# Reshaping a nanobody against a bacterial DNA polymerase beta domain

A tryptophan sits on a helix of our target, with a phenylalanine one turn away and acidic residues around the pair. The target is a bacterial DNA polymerase beta domain protein region, and our binder is a nanobody. Every structure and binding outcome here is a prediction, with no experiment behind it.

Target: MQGDGTSILMKLAEKVRNKYPQARVWLFGSHARGTATKESDLDICVVLPEVHPDDRLAVSDMAWEIGFDCDVHVSTIVVSERNFEEGPVSSSPLVETIRTEGIAA

Starting nanobody: QVQLVESGGGSVQAGGSLRLSCAASGNISSDWRIGWFRQGPGKEREGVASIRLKYDRPYYTDSVKGRFTISQDNAKNTIYLQMNSLKPEDTAMYFCAGLDPRISPNPARSSFAYWGRGTQVTVSS

Predicted complex (target, then binder):
Amino acid sequence: MQGDGTSILMKLAEKVRNKYPQARVWLFGSHARGTATKESDLDICVVLPEVHPDDRLAVSDMAWEIGFDCDVHVSTIVVSERNFEEGPVSSSPLVETIRTEGIAA
Amino acid sequence: QVQLVESGGGSVQAGGSLRLSCAASGNISSDWRIGWFRQGPGKEREGVASIRLKYDRPYYTDSVKGRFTISQDNAKNTIYLQMNSLKPEDTAMYFCAGLDPRISPNPARSSFAYWGRGTQVTVSS
């Protein structure tokens, strides 16, 4: 039996927060809307205080490991707190979608 | 063309140990991940452990963490799965599989493009 999207979200959030204690982690997309199919990616946004190239790689590796456990593709986007809360990106369709339908870990 | 051949399966009593080998041939890149999967009676094939070859970086599912160790010997192009403290629940056909990230980076078992034929592990109580 596959875990639901929220259960997978919580596993990933725990793993991310072990390295990035202040990370905010959101599930969005079809799993958050309740419209996911078996083939749907699990869409996760990770918000960090600052984002460097090594951070994107580390989050990607964590998501890979959770996906390996759960036999699911976990798709991640990593954004800075500044970009998530302020500036032009904070008003983007992506961030608006996360704010309106996202499930916070 | 890549071939993966498992060996080392067999029967053992609970608490025992076995070491599986996955001999790889062909053009395997250090960018690959090698995974061990298993399929028990009446169950779907599930991931057990994986290793990211370039970094010699293992990963284990919770059910085997602390009991199984995945490792590689680059000189022999072989990946090992040391299985200790075996339980009857570990009874399964074990498969070695290769993930070429240029084909797919996804961890789902359907994204592993190369598979061995499997080796049977039977753990009696």

Numbering runs sequentially along each chain, without an antibody scheme. The two target rings are W64 and F68. Beside them lie the target's helical acids D61, E65 and D69, then a loop carrying D71, V72 and H73. Each round makes one or more replacements in the nanobody and compares the result with the best design so far, from which it is built.

## Y59H, N106D, R109Y and F112Y

In CDR2, Y59 rests on the target's E65, F68 and D69. In CDR3, N106 hydrogen-bonds to target H73, R109 forms a salt bridge with target D71, and F112 lies against both target rings. With all four replaced, is predicted binding weaker or stronger?

Weaker. H59 hydrogen-bonds to D69, but the bond to H73 and the salt bridge disappear, and Y112 only grazes the rings. Those losses may outweigh the gain, though we cannot blame any single replacement.

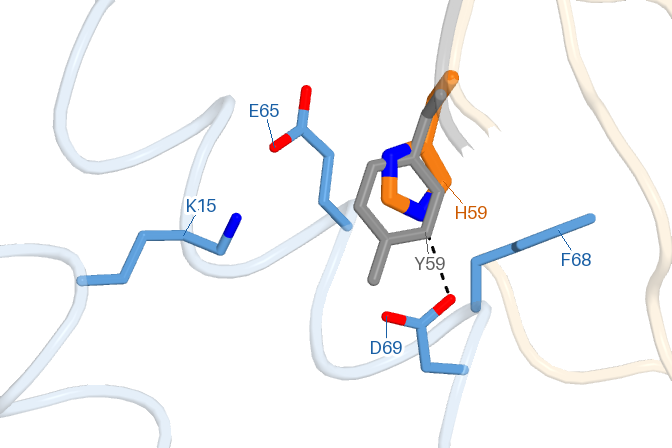
Y59H, with the old side chain gray, the new one orange, and target residues K15, E65, F68 and D69 blue. Here and below, any dashes link polar atoms that lie close in one sampled model; the description keeps to bonds found in a majority of the models.

## Y59Q

Now only the tyrosine lying across target E65, F68 and D69 changes. How does Y59Q look for binding?

Poor; predicted binding deteriorates sharply. No reliable pose emerges, so we have no contacts to read. Glutamine can still hydrogen-bond, which suggests that the flat ring is what the site misses.

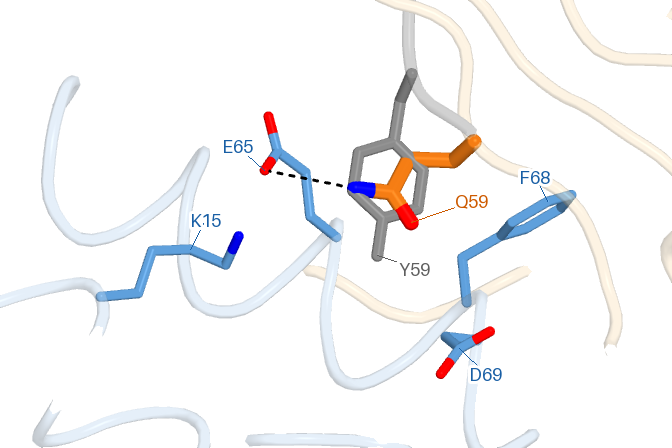
Y59Q beside target K15, E65, F68 and D69.

## R52V

R52, in CDR2, forms a salt bridge with target D61. Would R52V be a step backward?

Yes, modelled binding worsens. Valine makes no lasting contact with the target, and the binder's R33 also loses its bridge to D61. Perhaps a large side chain at 52 helps hold R33 in place.

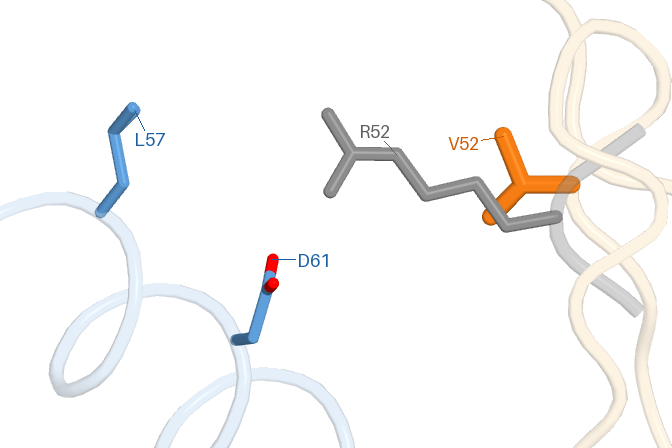
R52V with target L57 and D61.

## A108P

A108, in CDR3, just brushes the target's D71 and V72. What is the predicted effect of A108P on binding?

Negative, and strongly so. The nanobody cannot be placed with confidence. Proline restricts the backbone and removes its amide hydrogen, either of which might disturb this loop.

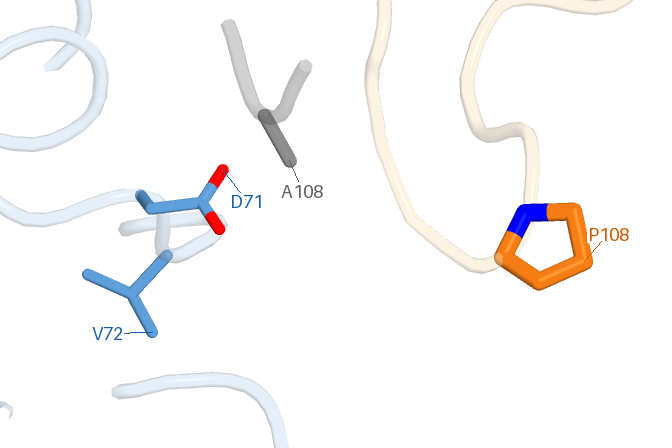
A108P laid onto the earlier design's pose, near target D71 and V72.

## R57K

R57, in CDR2, leans on target D61 and forms salt bridges with both D61 and E65. Should we expect weaker or stronger binding with R57K?

Stronger, and this becomes the best design so far. Lysine keeps both bridges while giving up the close packing against D61. Its positive charge suits the two acids, but the contacts do not explain its advantage over arginine.

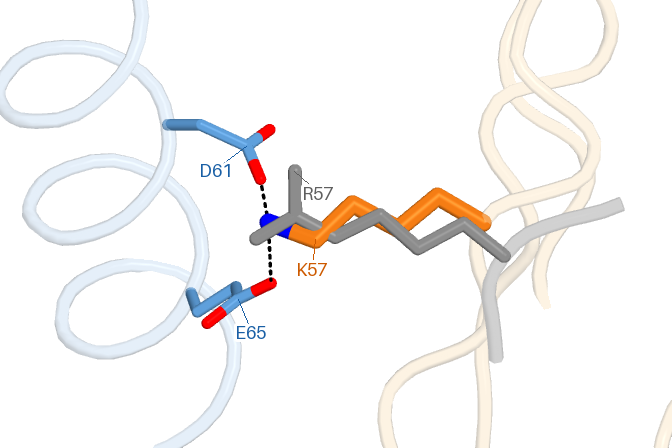
R57K with target D61 and E65.

## Y59L

With K57 in place, leucine replaces the tyrosine that covers target E65, F68 and D69. How does Y59L look?

Poor; computed binding falls a long way, and the pose becomes uncertain. Hydrophobicity alone seems insufficient here, perhaps because a branched side chain cannot offer the helix a flat face.

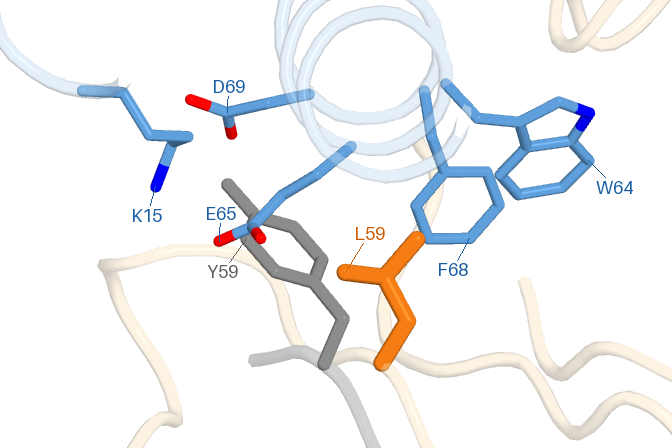
Y59L among target K15, W64, E65, F68 and D69.

## R33D, K57R, N106G and F112L

R33, in CDR1, pairs with target D61 and rests on W64. K57 bridges target D61 and E65, N106 sits against target H73, and F112 meets both rings. Would these four replacements set the binder back?

Yes, predicted binding worsens greatly, with no dependable pose. An aspartate near D61 could be repelled, and the smaller residues at 106 and 112 could cost packing, but we cannot separate the effects.

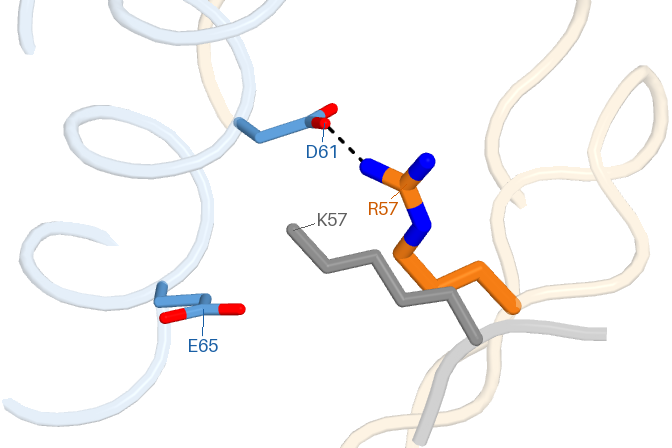
K57R with target D61 and E65.

## P107G

In the best design so far, P107 of CDR3 presses against the target's W64, G67, F68 and H73. What does P107G do to modelled binding?

Positive is the word, so G107 is carried forward. Glycine only skims the helix, but the binder's N106 gains hydrogen bonds to target W64 and the V74 backbone, and framework T61 now reaches F68. Meanwhile K57 loses its bridge to E65, and the binder's P105 its backbone bond to W64. A more flexible loop may let the neighbors settle better overall.

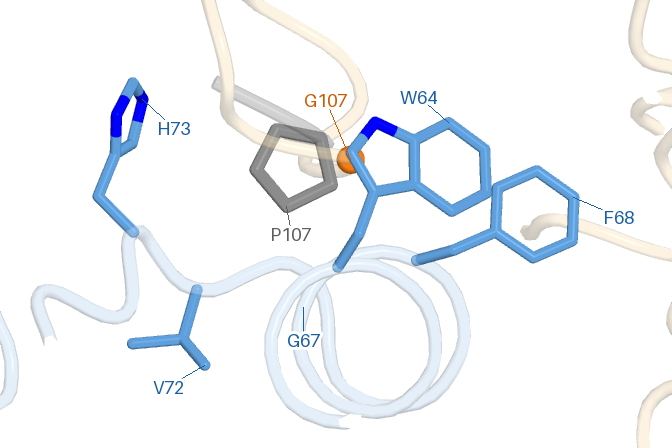
P107G against target W64, G67, F68, V72 and H73.

## S110P

S110, in CDR3, now hydrogen-bonds to target H73. Weaker or stronger: the predicted binding with S110P?

Much weaker, and no convincing complex appears. Proline has no hydroxyl to offer the histidine, and its rigidity may also distort the loop.

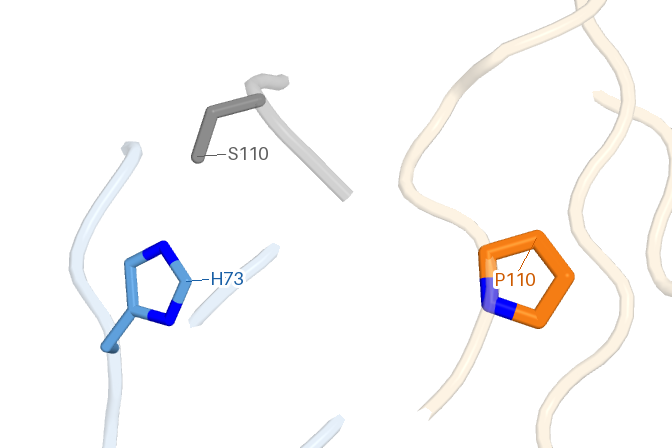
S110P laid onto the earlier design's pose, beside target H73.

## R52F

The binder's R52 still pairs with target D61. How does a phenylalanine there look for binding?

Unremarkable, with predicted binding about unchanged, so R52 stays. F52 hardly reaches D61, while K57 regains its bridge to target E65. Set beside valine, this suggests that bulk matters more than charge at 52.

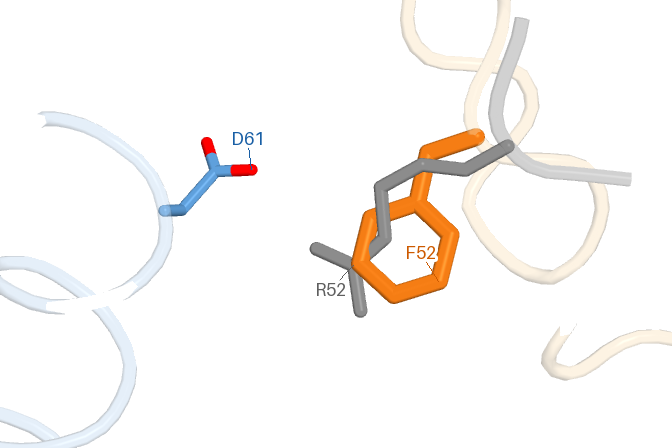
R52F next to target D61.

## Y59G

Y59G removes the side chain that spans target E65, F68 and D69. Would that be a step backward?

Yes, a large one for computed binding. Glycine holds no steady contact, and the binder's T61 comes away from F68, although K57 recovers its bridge to E65. The ring apparently supports neighboring packing as well as its own.

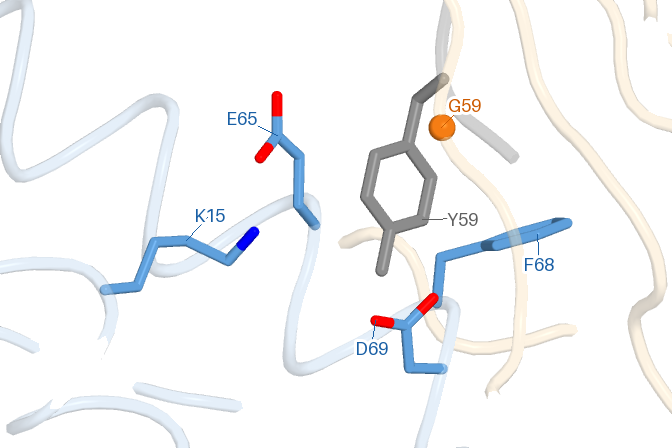
Y59G with target K15, E65, F68 and D69.

## K57L, Y59V, G107D and S110K

K57 pairs with target D61, Y59 covers target E65, F68 and D69, G107 skims the helix, and S110 bonds to target H73. What is the predicted effect of replacing them all?

Negative, by a wide margin. The pose is unresolved, leaving several suspects: a lost salt bridge, a lost ring, a lost hydroxyl, and an aspartate brought toward an already acidic surface.

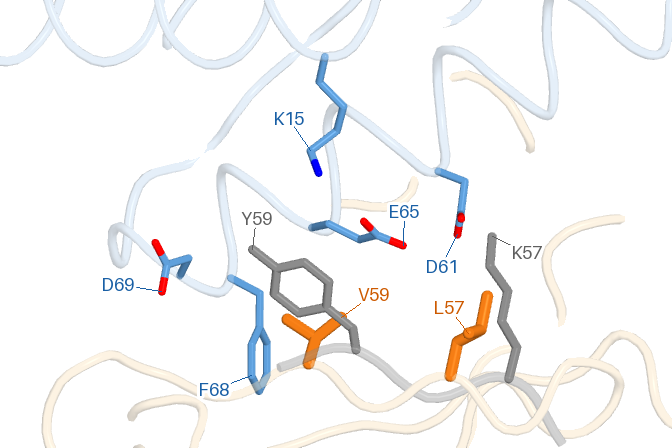
Y59V and K57L with target K15, D61, E65, F68 and D69.

## R52F, Y59H, S104N and S111A

R52 bridges target D61, and Y59 lies on target E65, F68 and D69. In CDR3, S104 has no stable partner and S111 brushes target H73. Is binding expected to be weaker or stronger with these four replacements?

Stronger, and all four enter the best design so far. H59 keeps the tyrosine's packing and adds a hydrogen bond to D69. F52 grazes D61, N104 grazes H73, and A111 makes no lasting contact. K57 regains target E65, while N106 loses its bond to target V74.

A ring that also bonds to D69 is a tempting explanation. Yet Y59H belonged to the losing combination in the first round too, and we have not seen it alone, so the credit stays with the group.

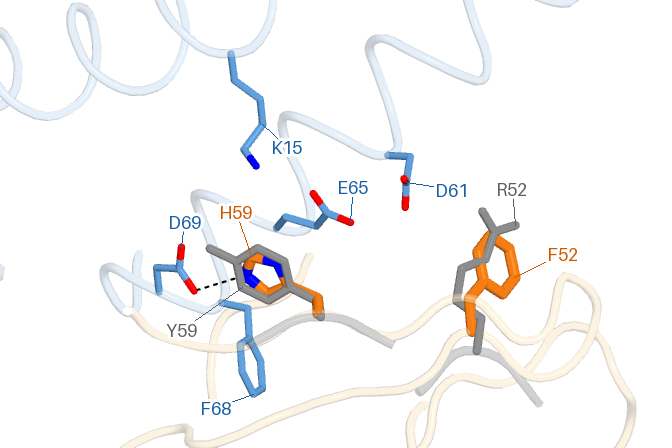
Y59H and R52F with target K15, D61, E65, F68 and D69.

## S50R

S50, in CDR2, tucks against the target's W64 and F68. How does S50R look for binding?

Poor; modelled binding deteriorates badly. Arginine forms salt bridges with target D61 and E65 and still meets F68, but no longer packs against W64. A long, charged side chain probably fits badly in this snug aromatic spot, whatever bridges it gains.

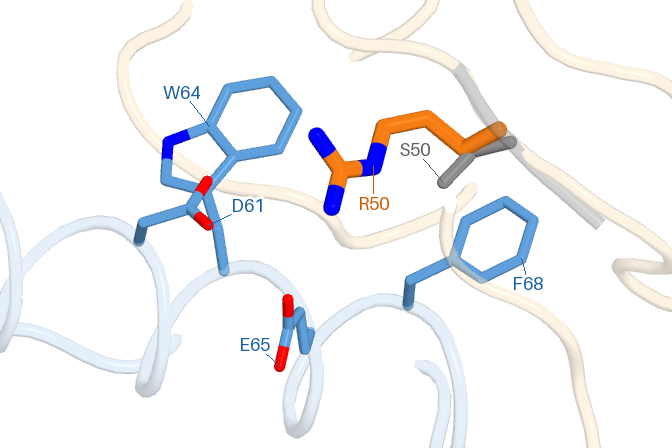
S50R among target D61, W64, E65 and F68.

## F52Y

The binder's F52 makes only glancing contact with target D61. Would adding a hydroxyl, through F52Y, be a step backward?

No, the prediction is more like standing still, and F52 stays. Tyrosine touches D61 just as lightly, consistent with a position that needs bulk more than a particular polar group.

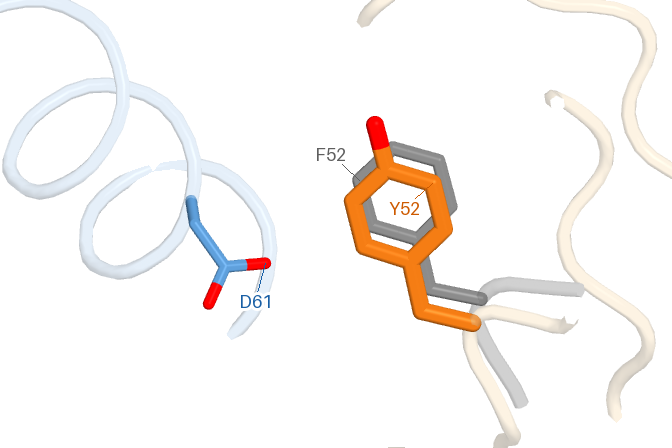
F52Y next to target D61.

## R33Y

The binder's R33 both pairs with target D61 and rests on target W64. What is the effect of R33Y on computed binding?

Negative. Tyrosine keeps the packing against W64 but cannot form the salt bridge. Arginine probably suits this position because it serves the ring and the acid at once.

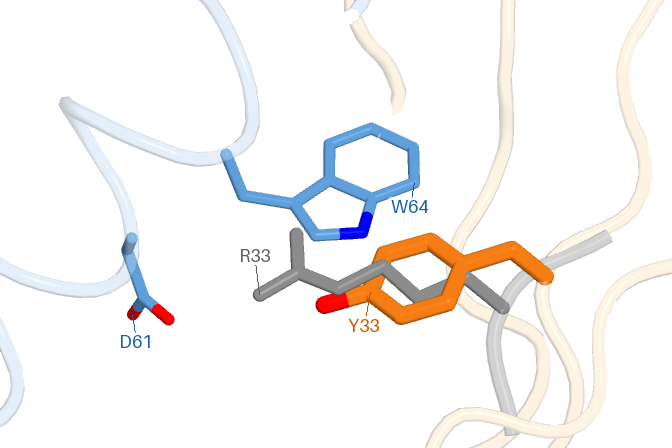
R33Y with target D61 and W64.

## N106V

N106 bonds through its backbone to target W64, and both packs against and hydrogen-bonds to target H73. Weaker or stronger: the predicted binding with N106V?

Neither, so N106 stays. Valine keeps the backbone bond and the packing, losing the hydrogen bond to H73. That bond seems dispensable in this setting.

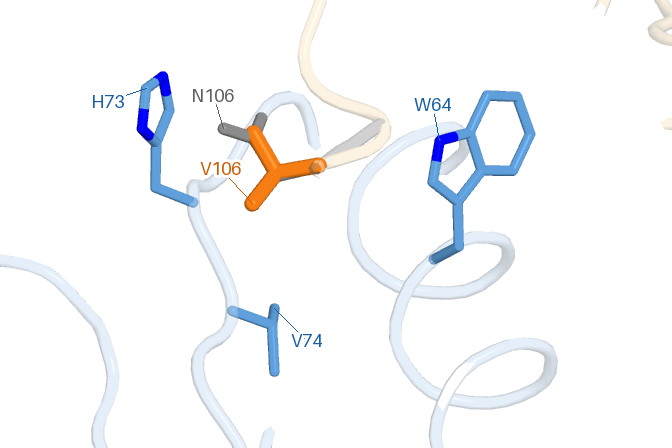
N106V with target W64, H73 and V74.

## R33K, P105R, N106R and S110G

R33 engages target D61 and W64. In CDR3, P105 brushes W64, N106 holds W64 and target H73, and S110 bonds to H73. How does this set look for binding?

Poor; predicted binding drops steeply and the nanobody shifts. K33 keeps only W64, R105 finds no steady partner, R106 grazes target D41 and S75, and G110 scarcely meets H73. The binder's K57 loses both salt bridges, and its H59 no longer packs against D69.

New contacts appear, from binder R45 to target D71 and from binder G47 to the backbone of F68 and D69. They apparently cannot make up the loss, and we cannot tell which replacement drives the shift.

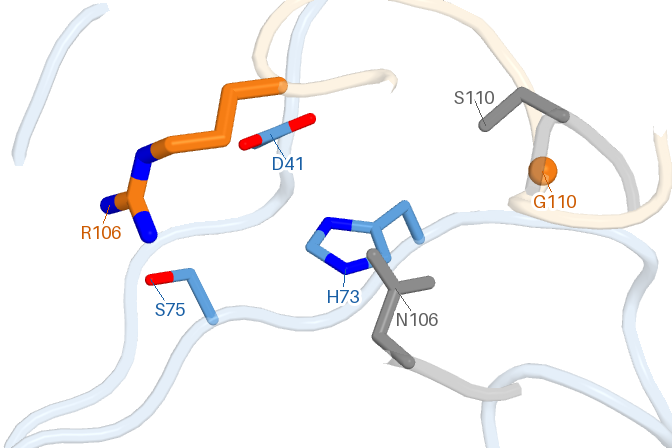
N106R and S110G, with the old binder laid onto the new pose, near target D41, H73 and S75.

## The resulting design and what the target wants

The overall best carries R57K, P107G, and the group R52F, Y59H, S104N and S111A. It is predicted to bind far better than the starting nanobody, with a confidently modelled interface.

Final nanobody: QVQLVESGGGSVQAGGSLRLSCAASGNISSDWRIGWFRQGPGKEREGVASIFLKYDKPHYTDSVKGRFTISQDNAKNTIYLQMNSLKPEDTAMYFCAGLDPRINPNGARSAFAYWGRGTQVTVSS

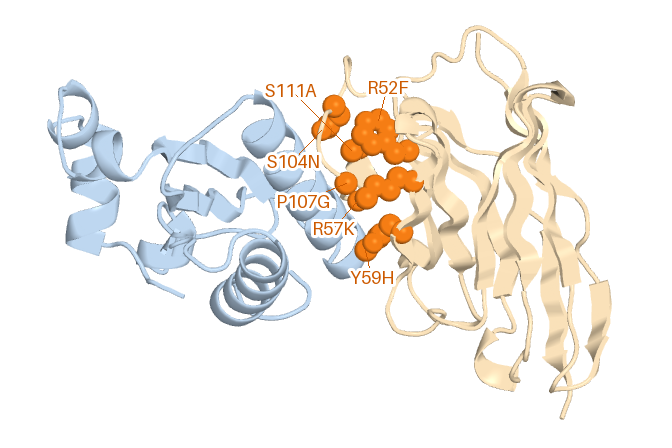
The whole final complex, with the target pale blue, the binder pale orange, and side chains that differ from the start as orange spheres.

So what do the predictions favor? First, close cover for the target's W64 and F68, supplied here by the binder's F37, S50, T61, L99 and F112. Position 50 does much better with serine than with arginine. Position 59 appears to need a flat ring, tyrosine or, in the right company, histidine. Glutamine, leucine and glycine each fare far worse there.

Second, they favor positive charges facing the target's acids: arginine at 33 for D61, lysine at 57 for D61 and E65, and arginine at 109 for D71, though that last is never varied alone. Position 52 can give up its charge if it stays large, accepting phenylalanine or tyrosine more readily than valine.

Third, they favor a CDR3 free to settle along the target's helix and loop. That means glycine at 107, a residue at 106 that keeps the backbone bond to W64 and the packing against H73, and the small A108 and S110 beside the target loop. They argue against proline at 108 or 110, and against gaining salt bridges at the expense of the fit around the two aromatic rings.